# Minibinder design against ribonuclease VapC

The surface covered by the binder on ribonuclease VapC from Xanthomonadaceae ran from a partly hydrophobic helical patch, across loops with exposed backbone, to neighbouring strands. The binder, 77 residues long, met it mainly through its N-terminal loop and first helix. All structures and outcomes were computed, with nothing measured in a lab.

Target sequence: MKQRNGVLVDTCALIAFVNVVDPHHECATAYIEAAIQQQVPLYVSALTVAEFSNRQEFASIDQSVFIVEGFEAPEAALAGRMDAALTRDPSDHRVSLKVDVMLIAHAEKIGVTGILTCDHQLSKHCDRLRALNLTAVHPILTTQPFVPEKVHDPAVQGLLSPPPVH

Starting binder sequence: MKLTRAQLRINAKQKYQHALNKALDKLATGEATLEQVGERMEAAGRKIARDVPGIKDPDELEEILQEVVAEKAEELQ

Predicted structure:
Amino acid sequence: MKQRNGVLVDTCALIAFVNVVDPHHECATAYIEAAIQQQVPLYVSALTVAEFSNRQEFASIDQSVFIVEGFEAPEAALAGRMDAALTRDPSDHRVSLKVDVMLIAHAEKIGVTGILTCDHQLSKHCDRLRALNLTAVHPILTTQPFVPEKVHDPAVQGLLSPPPVH
Amino acid sequence: MKLTRAQLRINAKQKYQHALNKALDKLATGEATLEQVGERMEAAGRKIARDVPGIKDPDELEEILQEVVAEKAEELQ
């Protein structure tokens, strides 16, 4: 049976990676390098390509590093189920949810363990969808300290070796 | 980002692994024939040669593919 493996890189993290002046550049780069070093496959959704191409050259997506995946009917169907489940959650606001939900559905269908993102709203949607048992995918946030183990195990709370000797 | 030759070969291998897993899922559901799986793997090799610098030699591509196939066959025993 196929086990979960890989990290999907969303639009903001991909932009951060390719633009050295982005405030998340160092963290996004560190996670991508950690994935390469640990032989964890890196994916980019065609939805992200569409958003990325709004302001960036498609050629900037290094396909020697990233596996670009098409978003198809099975992914869309899951996104619809996820979106429906989230609209019944009273803590949710609808307007920007659909793209995040589609990316989470795509990540789930590929079978990755995590989504590398700078977006706290996507992270909240991941957490809510996991609580609803609609995905096993975890966010890996570039807005938090770098924890290289998250490319394999994104549920890890942080890299804390034994406490420093006092 | 500059990858070493070894890292580029690993990335090429991951692309073959992903393509094979996807093709075998379609074979298992009856959506693809064995011939179509072969066609998908040939297409994956052409894409790797296009996208992964320094991994263009047909003999090397075949070697990587045979590693992937052998590993998958062993996994499925």

Each trial made one or more binder replacements in the running best, which was initially the starting design.

Trial 1. With L3→A, K15→M and D25→E in place, the binder appeared in prediction to fall far short of the running best. Binder L3 had rested on target I36 and V65, binder K15 had hydrogen-bonded to the backbone of target Q63 and F66, and binder D25 had formed a salt bridge with target K2. Alanine offers less hydrophobic surface and methionine lacks lysine's amine, but no reliable pose emerged and no single replacement could be blamed.

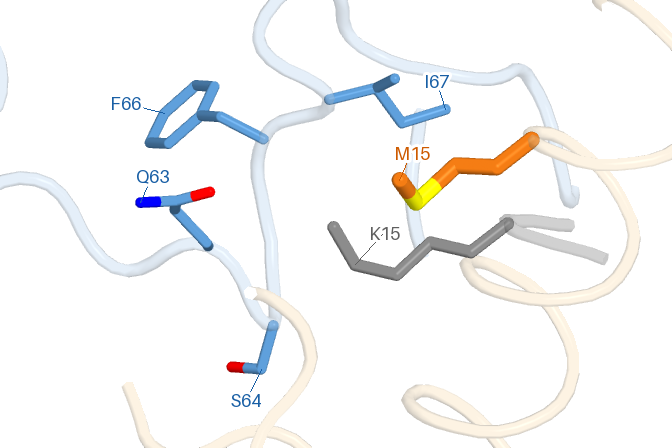
Binder K15→M near target Q63, S64, F66 and I67, with the old side chain gray, the new one orange and target residues blue. The close-ups each come from a single predicted structure, whose polar contacts are dashed; the text follows the consensus of the predictions, so the two can differ.

Trial 2. In the I48→V variant, the predicted interaction was strengthened, and this became the running best. Neither residue at this site in binder helix 2 touched the target steadily, so contacts did not explain the gain. The smaller side chain may have altered how the binder's helices settled together.

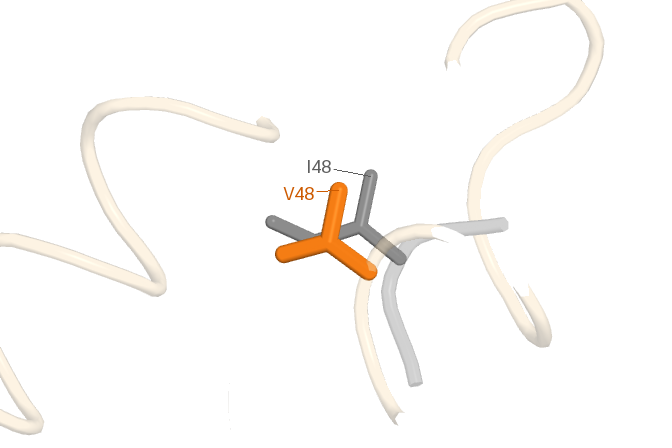
Binder I48→V, with no target residue close enough to be drawn.

Trial 3. Computationally, the binder carrying M1→H and Q14→M bound much less favorably than the running best. Binder M1 had lain against target F17, E33 and I36, whereas histidine only grazed that patch. In helix 1, binder M14 still met target P41 but lacked glutamine's hydrogen bond to the target Q39 backbone. Either loss could have mattered.

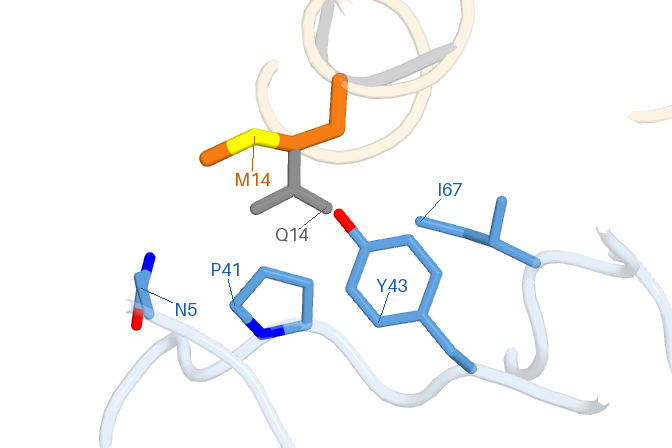
Binder Q14→M near target N5, P41, Y43 and I67, with the old binder laid onto the new pose.

Trial 4. With Q7→N, K15→R and D51→E in place, the binder was predicted to underperform the running best by a wide margin. Binder Q7 had touched target I36, while binder K15 and D51 had both engaged target Q63. The variant could not be placed with confidence. Each replacement kept its chemical class, which suggested that length or shape mattered at one or more of these sites.

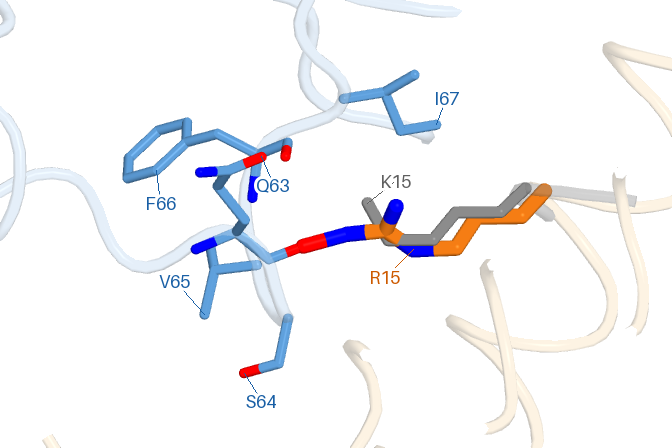
Binder K15→R beside target Q63, S64, V65, F66 and I67.

Trial 5. In the N11→Q variant, the modelled interaction was strengthened, and the replacement was carried forward. Binder N11, in helix 1, had hydrogen-bonded to the target S64 backbone. Glutamine kept that bond, packed against the same residue and also bonded to the target V65 backbone. Its extra methylene probably supplied the reach, outweighing the lost contact between binder K15 and target I67.

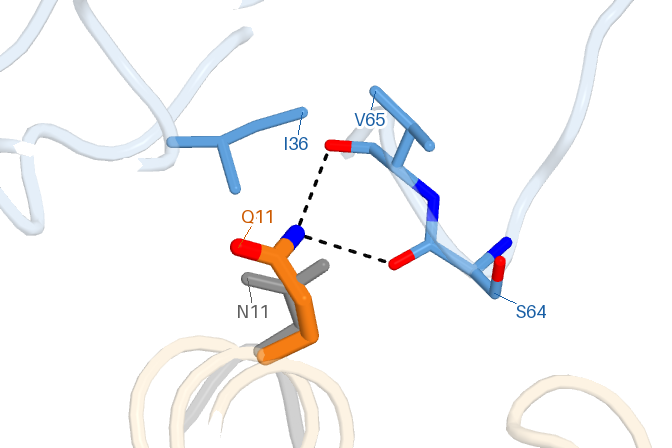
Binder N11→Q beside target I36, S64 and V65.

Trial 6. Computationally, the binder carrying L3→F and P53→L bound far more weakly than the running best. Both sites lay in binder loops. F3 kept target I36 and added V65, and the backbone of binder L53 bonded to target S64, which proline had only brushed. However, binder M1 lost target I36, and binder Q11 lost its hold on target S64. The new contacts may have displaced more useful ones.

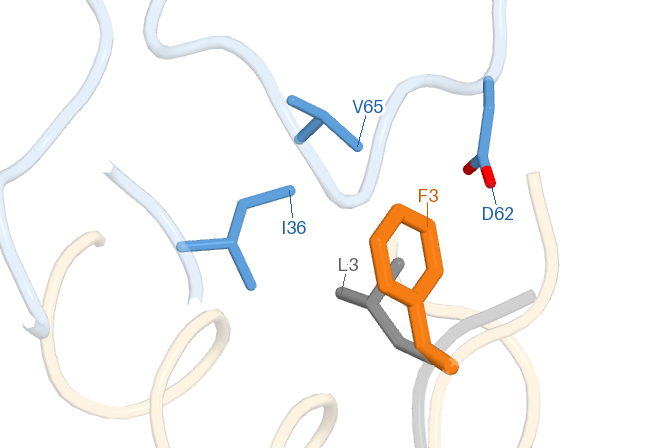
Binder L3→F near target I36, D62 and V65.

Trial 7. With H18→Y in place, the binder was expected to bind much worse than the running best. Binder H18, in helix 1, had hydrogen-bonded to target Y43 and E69 and nestled against them and I67. Tyrosine gave no dependable pose. Its longer side chain probably could not reproduce the fit and bonding geometry of histidine's compact ring on these strands.

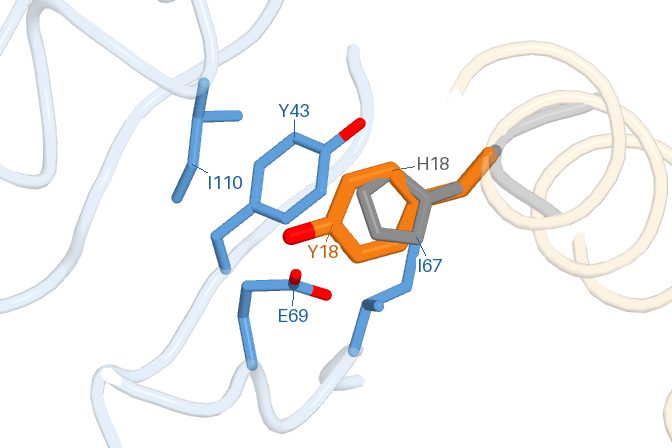
Binder H18→Y near target Y43, I67, E69 and I110, with the variant laid onto the earlier design's pose.

Trial 8. In the variant with Q7→E and K15→W, the predicted interaction was greatly weakened. Binder E7 touched target I36 as glutamine had. Binder W15 leaned on target I67 but made none of lysine's bonds to the target Q63 and F66 backbone. That loss was a plausible cause, although the added negative charge at position 7 was not tested separately.

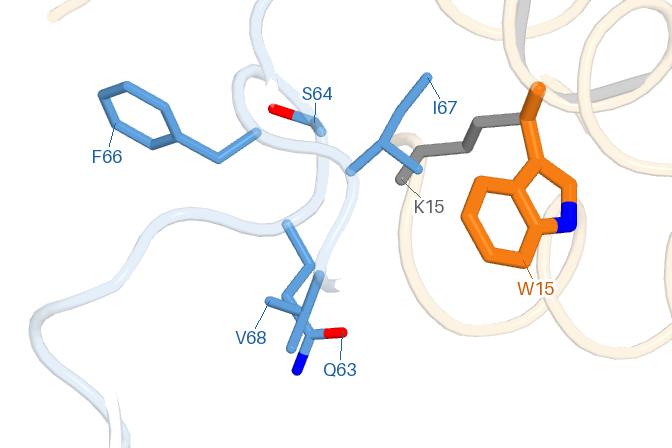
Binder K15→W beside target Q63, S64, F66, I67 and V68.

Trial 9. Computationally, the binder carrying Q14→T bound unfavorably compared with the running best. Threonine stayed against target P41 but lost the hydrogen bond to the target Q39 backbone. It was probably too short to reach that residue, and new contacts from binder K15 and D51 did not compensate.

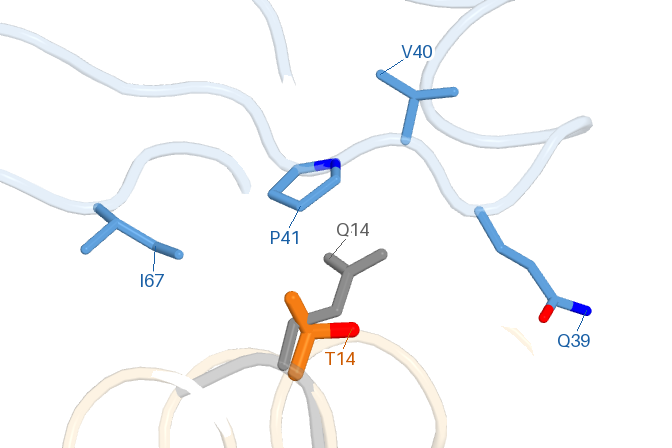
Binder Q14→T near target Q39, V40, P41 and I67.

Trial 10. With Q7→R and I10→R in place, the modelled binder trailed far behind the running best. These helix 1 positions had rested against target I36 and Q39, respectively. Long, positively charged side chains a turn apart may have suited this uncharged spot poorly, but the pose was too uncertain to tell.

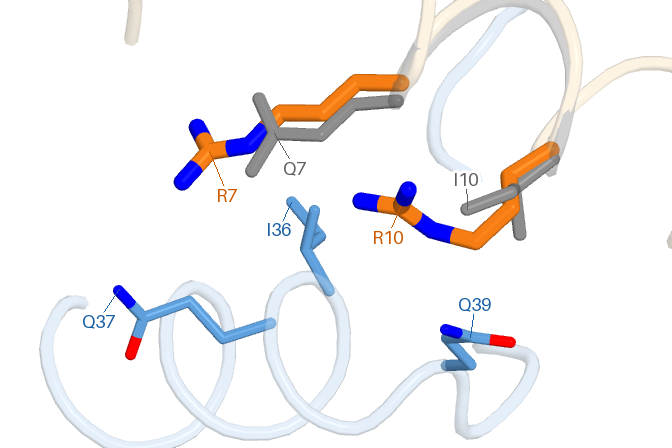
Binder Q7→R and I10→R near target I36, Q37 and Q39.

Trial 11. In the I10→Q variant, the predicted interaction was roughly preserved, and the running best kept I10. Both side chains lay against target Q39, suggesting that this contact did not require a hydrophobic residue.

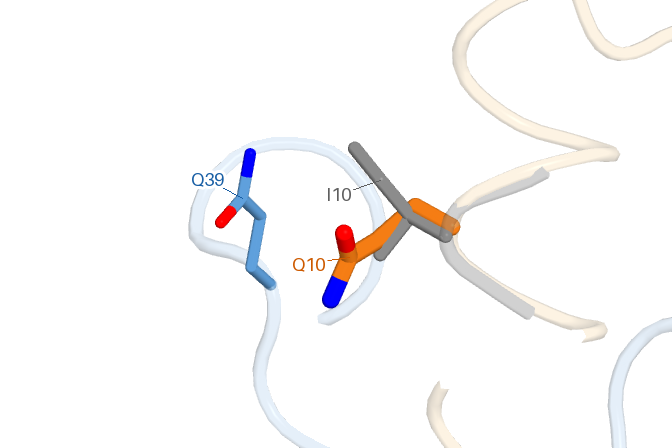
Binder I10→Q beside target Q39.

Trial 12. Computationally, the binder carrying Q14→T, K22→Y and V52→L bound far less well than the running best. Binder T14 again lost target Q39. Further along helix 1, binder Y22 traded lysine's salt bridge with target E69 for a hydrogen bond to target E75 and contact with I110. Binder L52, in a loop, moved onto target S64, while binder Q11 stopped packing there. T14 had already been unfavorable alone, and the missing charge pair may have added to the cost.

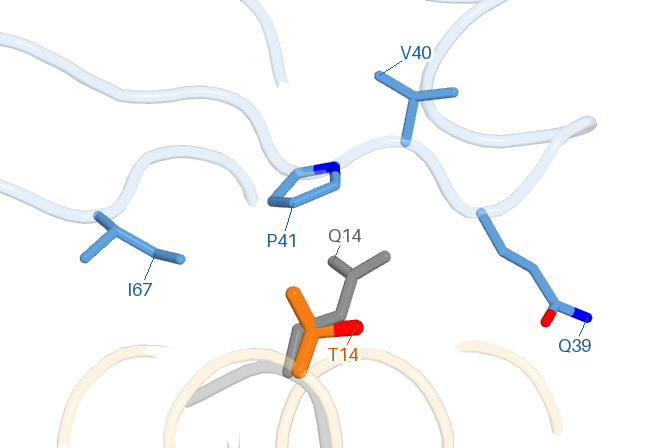
Binder Q14→T with target Q39, V40, P41 and I67.

Trial 13. With M1→Y, L3→F and R50→K in place, the binder was predicted to underperform the running best severely. Binder M1 had spanned target F17, I32, E33 and I36, whereas tyrosine engaged only E33, hydrogen-bonding to it. Binder F3 added target V65, and binder K50 lost arginine's faint contact with target Q63. Binder Q11 also lost its backbone bonds, and binder H18 its bond to target Y43, so the bulkier N-terminus may have shifted helix 1.

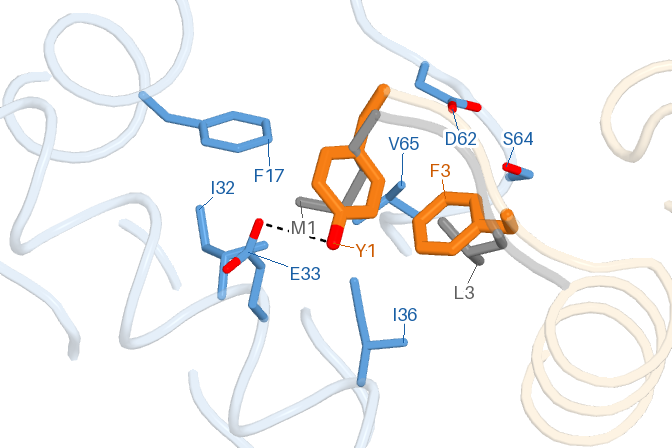
Binder M1→Y and L3→F among target residues including F17, I32, E33, I36 and V65.

Trial 14. In the variant with L27→Y and P53→N, the computed interaction was strengthened, and both replacements entered the running best. Binder position 27, in helix 1, had no lasting target contact before or after. The backbones of binder N53 and D51 gained hydrogen bonds to target S64. Removing proline may have let the loop adjust, but similar bonds had accompanied the loss in trial 6, and an indirect effect of Y27 remained possible.

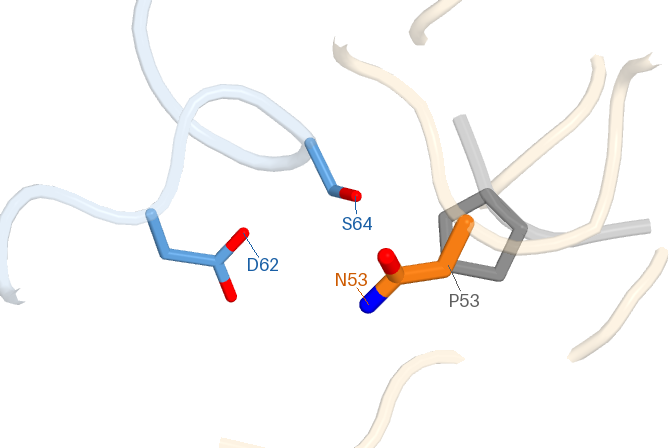
Binder P53→N near target D62 and S64.

Trial 15. Computationally, the binder carrying Q14→L, R50→N and N53→P bound favorably compared with the running best and replaced it. Binder L14 gave up glutamine's hydrogen bond but packed against both target Q39 and P41. Binder position 50 had no stable contact either way, and restoring proline removed the bonds to target S64 gained in trial 14. Glutamine and leucine both reached target Q39, unlike methionine and threonine, so touching it may have mattered more than bonding to it. Leucine's own contribution was not isolated.

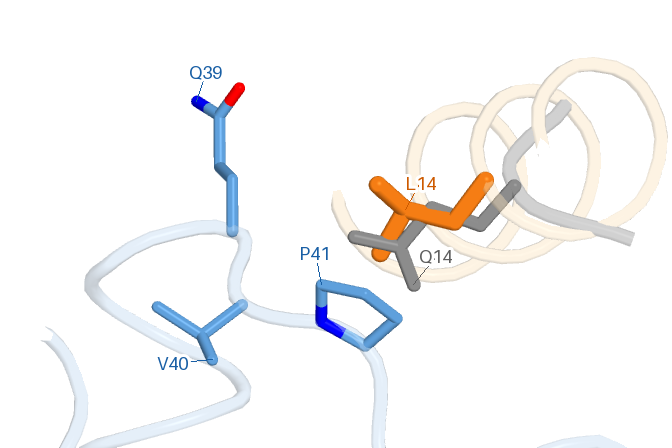
Binder Q14→L beside target Q39, V40 and P41.

Trial 16. With K15→L in place, predicted binding fell far below that of the running best. Leucine retained contact with target I67 but lost S64 and the hydrogen bonds to the target Q63 and F66 backbone. This lone replacement gave the clearest sign that the loop's carbonyls favored lysine's amine, for which hydrophobic contact was a poor substitute.

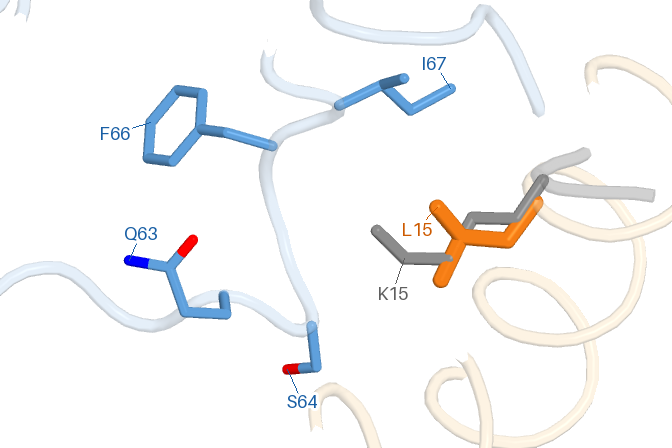
Binder K15→L beside target Q63, S64, F66 and I67.

Trial 17. In the variant with I10→L, K15→H and H18→W, the modelled interaction was sharply weakened. No trustworthy pose showed what became of the old contacts with target Q39, the Q63 loop and the strands. Earlier single replacements pointed to binder positions 15 and 18 as likelier causes than position 10.

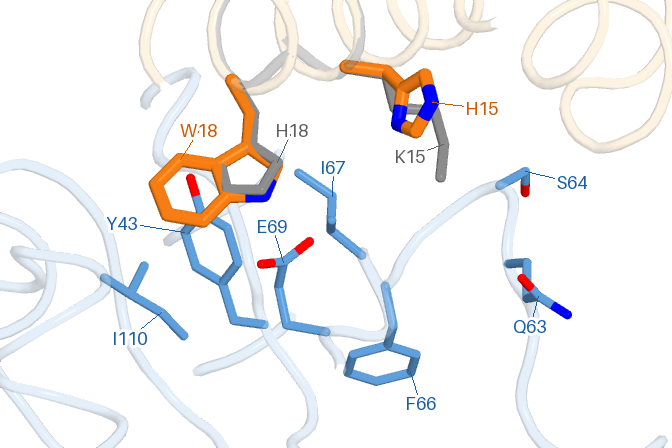
Binder H18→W and K15→H near target Y43, Q63, F66, I67 and E69, with the variant laid onto the earlier design's pose.

The overall best came from trial 15 and was predicted to bind far better than the start, with a confidently modelled interface. It carried N11→Q, Q14→L, L27→Y, I48→V and R50→N, with position 53 back at proline.

Final binder sequence: MKLTRAQLRIQAKLKYQHALNKALDKYATGEATLEQVGERMEAAGRKVANDVPGIKDPDELEEILQEVVAEKAEELQ

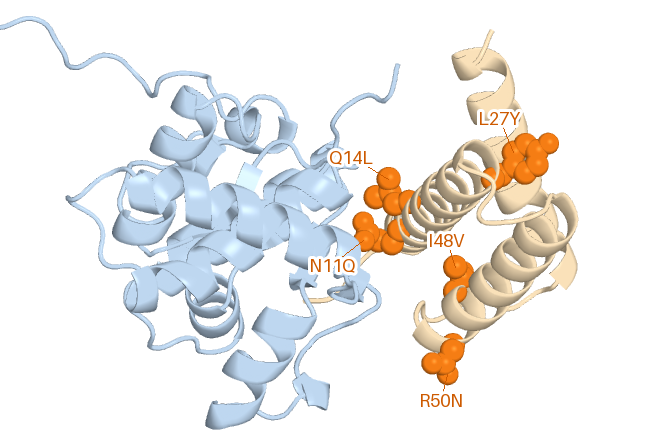
The whole final complex, with the target pale blue, the binder pale orange and side chains that differ from the start as orange spheres.

The predictions favored a binder whose first helix offered well-placed polar groups: glutamine at 11 and lysine at 15 for the target backbone from Q63 to F66, and histidine at 18 for target Y43 and E69. Binder position 14 did best with a side chain reaching both target Q39 and P41, while position 10 accepted isoleucine or glutamine. Away from the interface, valine was preferred to isoleucine at binder position 48. Less certainly, because the evidence came from combined replacements, the predictions favored binder M1 and L3 on the hydrophobic patch around target I36, binder Q7 beside it, and binder K22 opposite target E69. They disfavored every replacement tried for binder K15 or H18, threonine at 14, and variants with aromatic residues at 1 or 3, even when those made new contacts.